# Editing a minibinder against a PAS domain

The target is a PAS domain-containing protein from Micromonosporaceae, of which the sequence below may be a single domain. The binding site spans a short helix, the neighboring face of a β-sheet and nearby loops.

Target sequence: MTHIELSLSPLEPIAVDPLHSWSVPVSSAEESCLVIDASGVIVAASTAWIRLLSVERPSELAGHHVRDVLCLIDFTAAGNELGEAEREQIPPLLALTSKRPARGLLRVRGAQGAPSRTLDAVSTPLWQSGQVVGSLSFFAAV

Starting minibinder, 90 residues: SEEEEEPSKFSGMSEEELEELVESLYKDDSEEDLLILLEVLGYQLNILKKVNPEFYKEIKRYTKVVIKYLKKKFPDVDEKDLEKVKKKLQ

The predicted pose of the binder on its target:
Amino acid sequence: MTHIELSLSPLEPIAVDPLHSWSVPVSSAEESCLVIDASGVIVAASTAWIRLLSVERPSELAGHHVRDVLCLIDFTAAGNELGEAEREQIPPLLALTSKRPARGLLRVRGAQGAPSRTLDAVSTPLWQSGQVVGSLSFFAAV
Amino acid sequence: SEEEEEPSKFSGMSEEELEELVESLYKDDSEEDLLILLEVLGYQLNILKKVNPEFYKEIKRYTKVVIKYLKKKFPDVDEKDLEKVKKKLQ
């Protein structure tokens, strides 16, 4: 028996280290999904997410803040870039600040002449030792 | 490999302990919050099934408890809203 007594808190429902525990499954997932840490920095993303967002250098994705990877635009015909306050309301980041599940639509400008896309995102906080340490998000094209 | 694992926290919990955990975590969540959570859990089940069967079993068990809690707290929930996640539990 290699059971190590770790502090099992009622506030840690799924895994002792959820960022690590989710990094491997997310990286190989067929779904468009993303793990960020509490600072909004990308920890892991699926190949489907990389393709959905038309990310050009996926090997350099980890370590970048999700708002810097996503070219977020509004829903007007002009497609203006979102302001800083609106960028903080996207579901992966909102889950961090609200500490609750979050859902919303976001619009991203495509890279290299690709058309813009509307994405439906659902996100949940990831907990460790009673603290939100990140979020796990899933994206679908609308 | 047995020596390369992260300890699972749910395998050591009784059903009652897990029900109490879910209640404490989500007592202030709305029906909509719990439905969003269940949608995320459905995605989690889908990706874990092949790549981490042990973690899949834990998330499956947890998901069933969340559904039970949702129905207890919000008995008028539309079963159509639960259809996708229930499919993944079968």

Every structure and outcome here comes from computation, and none from measurement. Each round edits the parent sequence, meaning the best design so far, and is judged against it. Edited residues always belong to the binder, and the partners they touch belong to the target.

## Round 1: F10V + L21F

Phe10, in a loop, rests on target Pro13, while Leu21 in helix 1 has no steady partner. Following F10V + L21F, the complex is predicted to be more stable, and this becomes the parent sequence.

The binder shifts, Val10 grazes Ile14, and Phe21 lies against Pro10 and Pro13. Aromatic rings pair well with proline, which may explain the gain, though neither edit is tested alone.

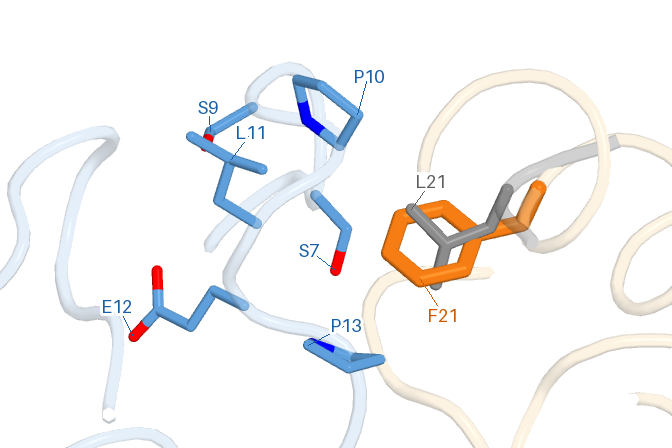
L21F near target Pro10 and Pro13, with the old side chain gray, the new one orange and target residues blue. Dashes in these pictures mark polar contacts in a single prediction; the text follows the consensus of the predictions, so the two can differ.

## Round 2: Y43H + F55E

Tyr43 in helix 2 touches Glu31, Val122 and Phe138. Phe55 in helix 3 touches Ile14, Ala15, Ser21 and Trp22. With Y43H + F55E in place, predicted binding rises, and both edits carry forward.

His43 keeps Phe138 and hydrogen-bonds to Glu31, plausibly a better match for that carboxylate. Glu55 meets Ile4 and Leu6, bonding to the latter's backbone. The binder also repositions, giving its Asp29 a salt bridge to target Arg100, so credit is hard to assign.

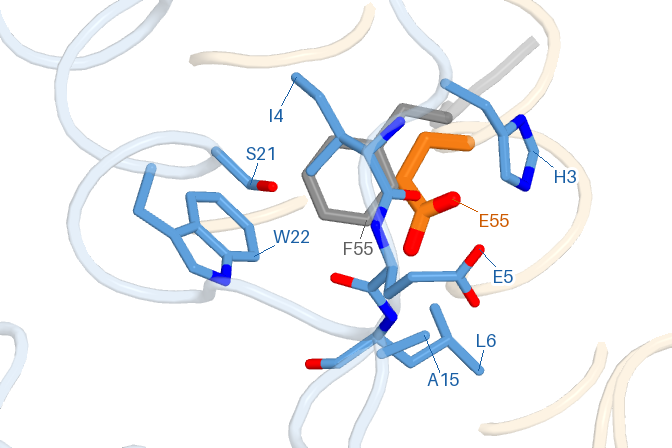
F55E with target Ile4, Leu6, Ser21 and Trp22.

## Round 3: H43R + I59V

His43 holds Glu31 and Phe138, and Ile59 in helix 3 contacts Leu6 and Trp22. The prediction is that H43R + I59V greatly weakens binding, so the parent sequence stays.

Arg43 touches Phe138 but loses Glu31, despite their opposite charges. Val59 meets Pro10 instead of its old partners, and binder Leu48 leaves target Pro25. Arginine may be too long to reproduce histidine's hydrogen bond.

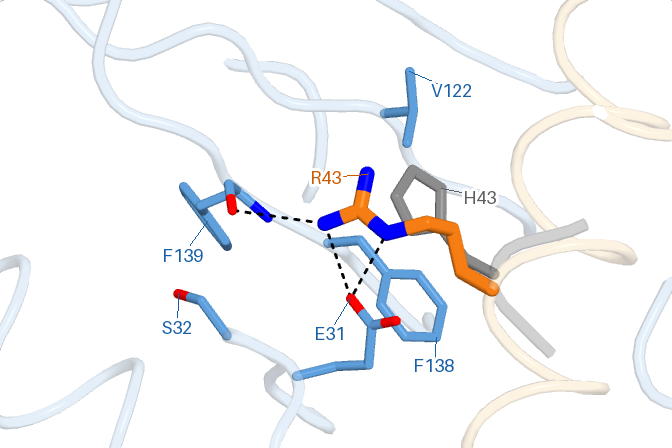
H43R with target Glu31, Val122 and Phe138.

## Round 4: D29F + E55M + Y62E

Loop residue Asp29 pairs with Arg100, Glu55 contacts Ile4 and Leu6, and Tyr62 in helix 3 touches Leu8. This mutant looks like an improvement in the model and becomes the parent sequence.

Phe29 covers Arg100 and Pro101, Met55 settles against Ser21 and Trp22, and Glu62 has no lasting contact. In helix 2, Val40 regains target Phe138 and Ile47 reaches target Val26. Better nonpolar packing around the target's helix and sheet probably contributes.

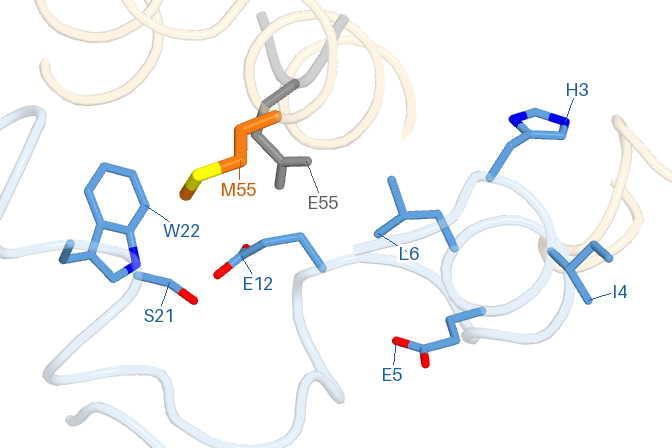
E55M with target Ile4, Leu6, Ser21 and Trp22.

## Round 5: I47M + L48S + E58N

Ile47 nestles among Trp22, Pro25, Val26, Ala29, Glu31 and Phe138. Leu48 adjoins Trp22 and Pro25, while Glu58 has no steady partner. The computed verdict is destabilizing for binding, and the edits are dropped.

Met47 keeps most partners but loses Glu31, and neither Ser48 nor Asn58 engages the target. Replacing leucine with small, polar serine likely removes useful cover from the hydrophobic patch.

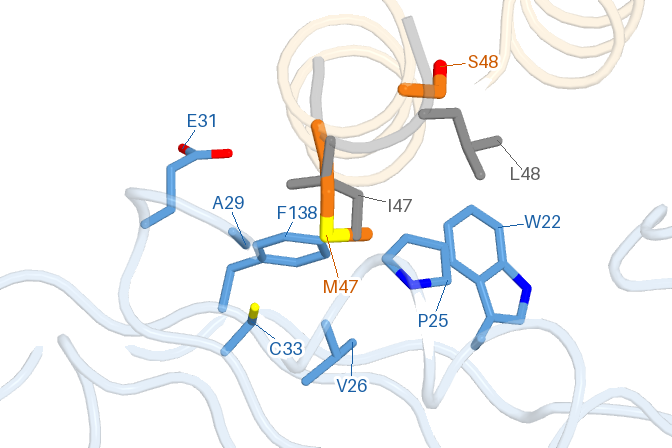
I47M + L48S with target Trp22, Pro25, Glu31 and Phe138.

## Round 6: F21Y + D28S + M55F

Phe21 now lacks a steady partner, Asp28 hydrogen-bonds through its backbone to Arg100, and Met55 contacts Ser21 and Trp22. Following these edits, the modelled complex is about equally stable, and the parent sequence remains.

Tyr21 brushes Leu11 and Ser28 loses the bond. Phe55 keeps methionine's partners, suggesting that either hydrophobic side chain can serve.

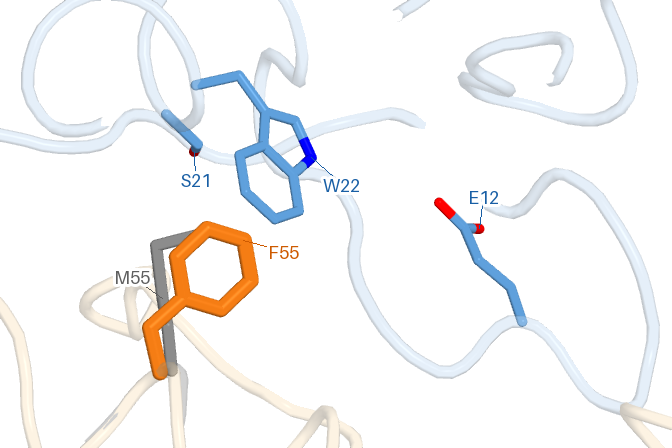
M55F with target Ser21 and Trp22.

## Round 7: F29Y + L37V + V40Y

Phe29 covers Arg100 and Pro101, Leu37 grazes Pro101 and Thr124, and Val40 sits on Val122, Ser123, Thr124 and Phe138. With these edits in place, predicted binding falls, and none is kept.

Tyr29 retains its partners and Val37 skims Pro101. Tyr40 trades Val122 and Ser123 for Leu136, while binder Ile36 loses target Pro101. The large ring may keep helix 2 from seating on the sheet.

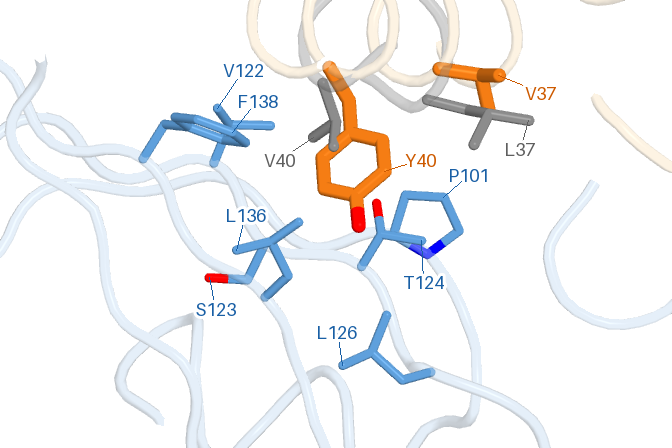
V40Y + L37V with target Pro101, Val122, Thr124 and Phe138.

## Round 8: D33E + V51A

In helix 2, Asp33 forms a salt bridge with Arg100 and Val51 touches Pro25. The expectation is that D33E + V51A leaves binding essentially unchanged, so the parent sequence stands.

Glu33 preserves the bridge and Ala51 still reaches Pro25. Both positions appear to tolerate modest changes in size.

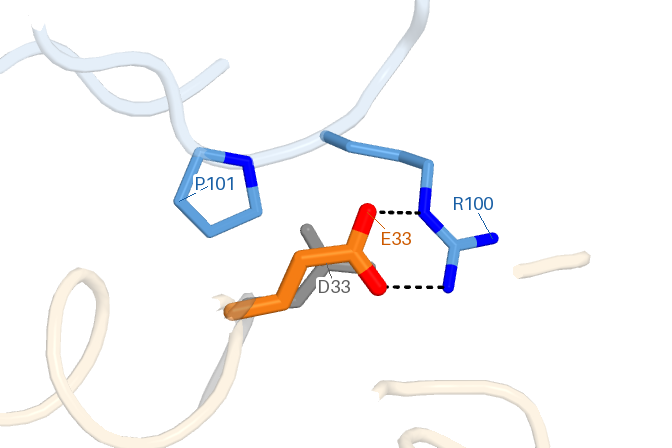
D33E with target Arg100 and Pro101.

## Round 9: Q44Y + L48M + M55T

Gln44 touches Trp22, Leu136 and Phe138. Leu48 contacts Trp22 and Pro25, and Met55 contacts Ser21 and Trp22. In the model, this mutant looks like a large step backward and is discarded.

Tyr44 retains only Trp22, Met48 retains only Pro25, and Thr55 just grazes Leu6. Binder Val40 and Ile47 also lose partners. A new salt bridge from binder Lys50 to target Glu30 apparently cannot offset the disrupted packing.

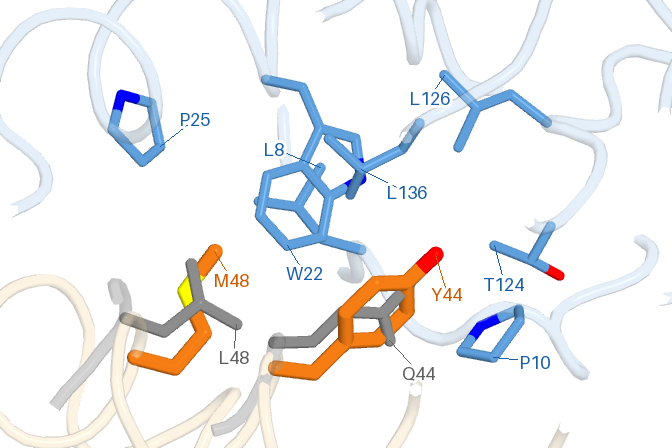
Q44Y + L48M with target Trp22, Pro25 and Leu136.

## Round 10: S11D + D28Q

Loop residue Ser11 has no steady partner, and Asp28 bonds to Arg100 through its backbone. The computed verdict is neutral for binding, leaving the parent sequence in place.

Asp11 stays unengaged and Gln28 keeps the bond, which evidently needs no negative side chain.

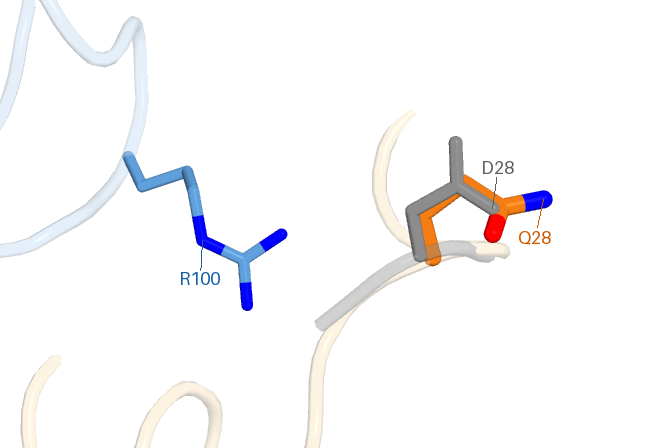
D28Q with target Arg100.

## Round 11: S8D + F29D + V51I

Ser8 makes no lasting contact, Phe29 covers Arg100 and Pro101, and Val51 touches Pro25. Following these edits, predicted stability is about the same, and they are not adopted.

Asp8 is unengaged, Asp29 only skims its partners, and Ile51 adds Ser28. Either the ring at position 29 is dispensable or other new contacts compensate, such as binder Ile59 against target Trp22.

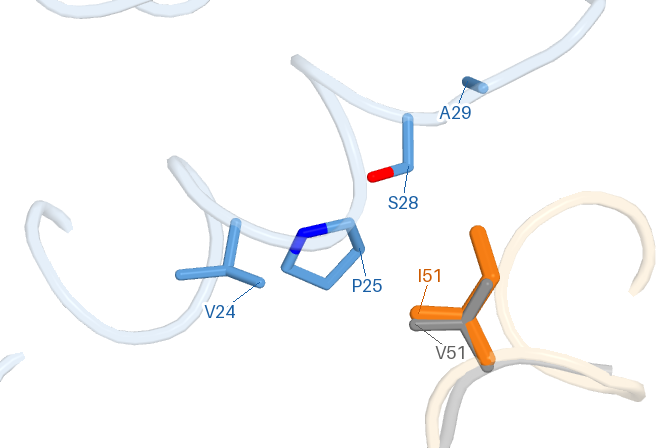
V51I with target Pro25 and Ser28.

## Round 12: S11A + D33E + E58A

Ser11 and Glu58 lack steady partners, while Asp33 pairs with Arg100. With these edits in place, predicted binding stays level, and the parent sequence is retained.

Neither alanine engages the target. Glu33 lies along Arg100 and keeps the salt bridge, again suggesting that either acidic residue works.

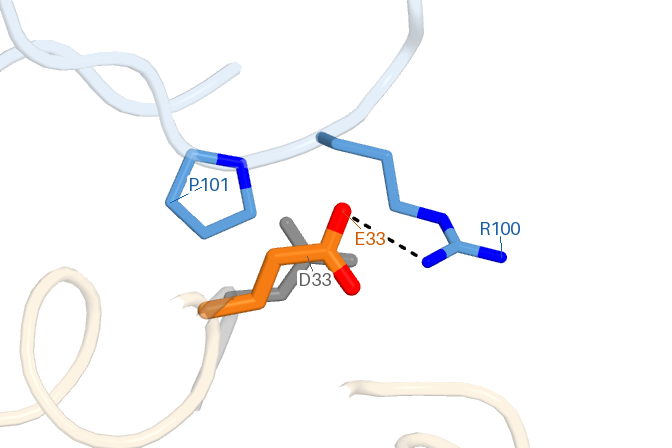
D33E beside target Arg100 and Pro101.

## Round 13: E39D + R61N

Glu39 in helix 2 forms a salt bridge with Arg103 and touches Val122. Arg61 has no steady partner. The prediction is that E39D + R61N leaves binding much as it was, so neither carries forward.

Asn61 remains unengaged. The shorter Asp39 loses Val122 but keeps the bridge, so charge may matter more than length here.

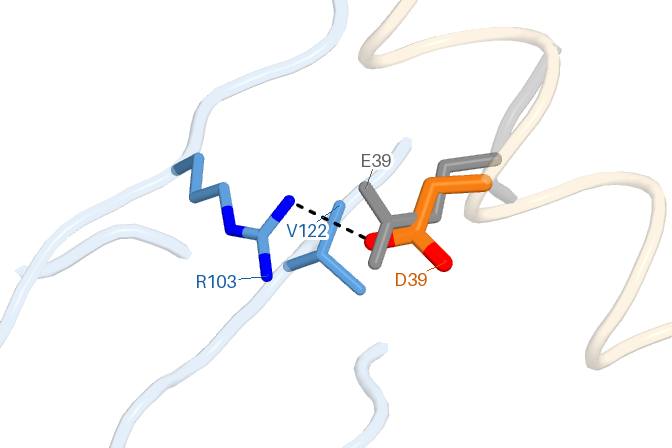
E39D with target Arg103 and Val122.

## Round 14: S11L + L37W + M55I

Ser11 is unengaged, Leu37 grazes Pro101 and Thr124, and Met55 contacts Ser21 and Trp22. This mutant looks like a step backward in the model and is set aside.

Leu11 brushes Leu8 and Trp37 meets Pro10 and Thr124, but Ile55 loses contact. Binder Val40 and Gln44 both leave target Phe138. Bulky tryptophan may lift helix 2, or β-branched isoleucine may fit poorly at position 55.

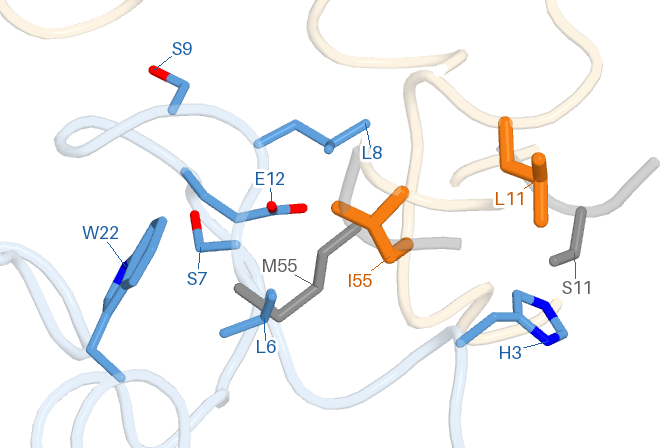
M55I + S11L with target Leu6, Leu8 and Trp22.

## Round 15: S11D + E62D

Neither Ser11 nor Glu62 has a steady partner. The computed verdict is neutral for binding, and the parent sequence holds.

Asp11 remains free and Asp62 only brushes Leu6, consistent with both lying outside the main interface.

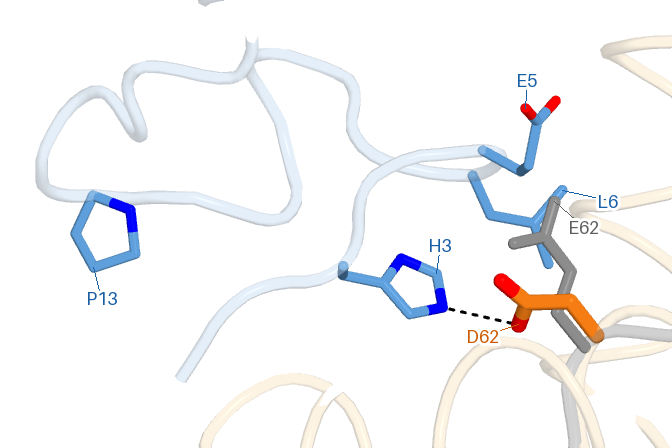
E62D with target Leu6 and Pro13.

## Round 16: D33Y + I47F

Asp33 pairs with Arg100, and Ile47 sits among Trp22, Pro25, Val26, Ala29, Glu31 and Phe138. Following D33Y + I47F, the modelled complex is far less stable, and both edits are dropped.

Tyr33 touches Arg100 but cannot form a salt bridge. Phe47 loses Glu31, and binder His43 no longer nestles against it. Lost charge pairing, crowding by the new ring, or both could be responsible.

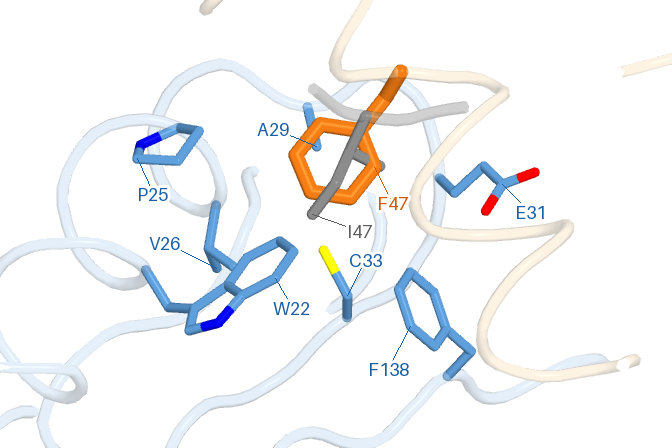
I47F with target Trp22, Pro25, Glu31 and Phe138.

## Round 17: G12K + M13L + E58A

Gly12 and Met13, in a loop, and Glu58, in helix 3, all lack steady partners. With these edits in place, predicted binding stays level, so the parent sequence continues.

Lys12 is unengaged, Leu13 grazes Ile4, and Ala58 skims Leu11 and Ile14. Such glancing contacts probably add little.

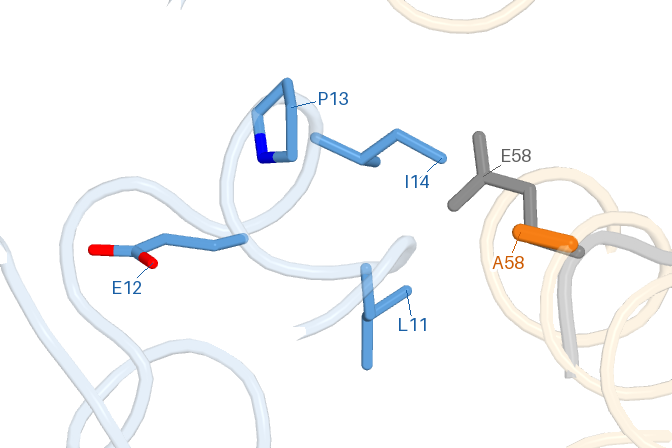
E58A with target Leu11 and Ile14.

## Round 18: S8N + E58D

Ser8 and Glu58 make no lasting contact. The expectation is that S8N + E58D leaves binding about unchanged, and the edits are not kept.

Neither replacement finds a partner, which likely explains the indifference.

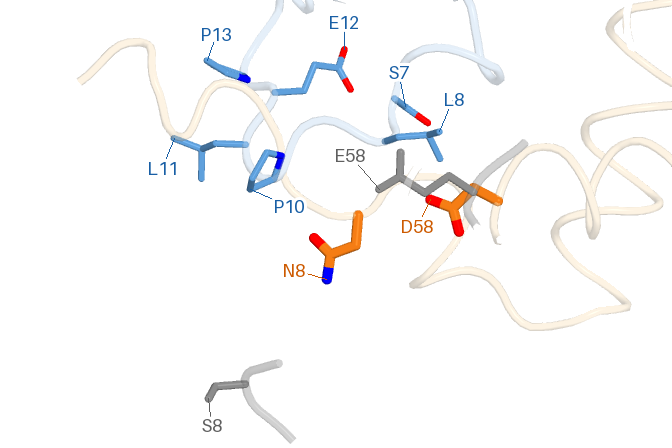
E58D + S8N with target Leu8, Pro10 and Pro13.

## The resulting design

The best design is the parent sequence from round 4, which differs from the start by F10V + L21F + D29F + Y43H + F55M + Y62E. It is predicted to bind far better than the starting minibinder, with a confidently modelled interface.

Final sequence: SEEEEEPSKVSGMSEEELEEFVESLYKDFSEEDLLILLEVLGHQLNILKKVNPEMYKEIKRETKVVIKYLKKKFPDVDEKDLEKVKKKLQ

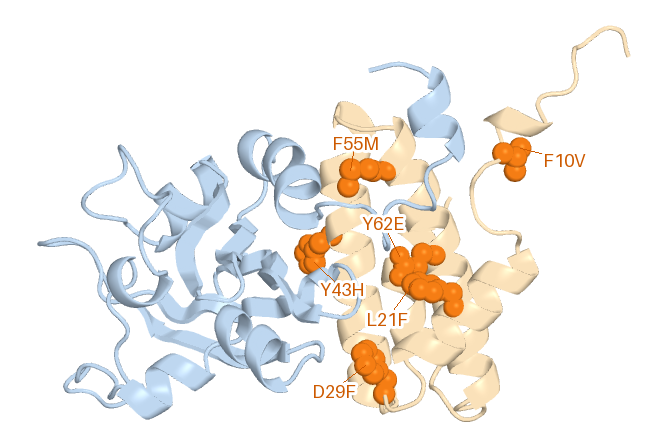
The whole final complex, with the target pale blue, the binder pale orange and side chains that differ from the start as orange spheres.

## What this target wants from a binder

The predictions favor a binder whose helix 2 lies closely across the target's sheet and short helix. On the binder, that means compact Val40 against the sheet, Gln44 reaching target Trp22, Leu136 and Phe138, and Ile47 and Leu48 covering target Trp22 and Pro25. Binder Ile36 adds nonpolar contact at target Pro101. Methionine or phenylalanine suits position 55 beside target Trp22, while position 51 accepts alanine, valine or isoleucine.

Around this core, the predictions favor binder His43 and Asn46 hydrogen-bonding to target Glu31, with acidic residues at positions 33 and 39 facing target Arg100 and Arg103. Binder positions 8, 28 and 62 appear permissive.

The models discourage aromatic replacements at binder positions 33, 37, 40, 44 and 47, arginine at 43, serine at 48, and threonine or isoleucine at 55. Each appears only alongside other edits, usually with a shift in the binder's placement, so these are inferred cautions rather than isolated effects.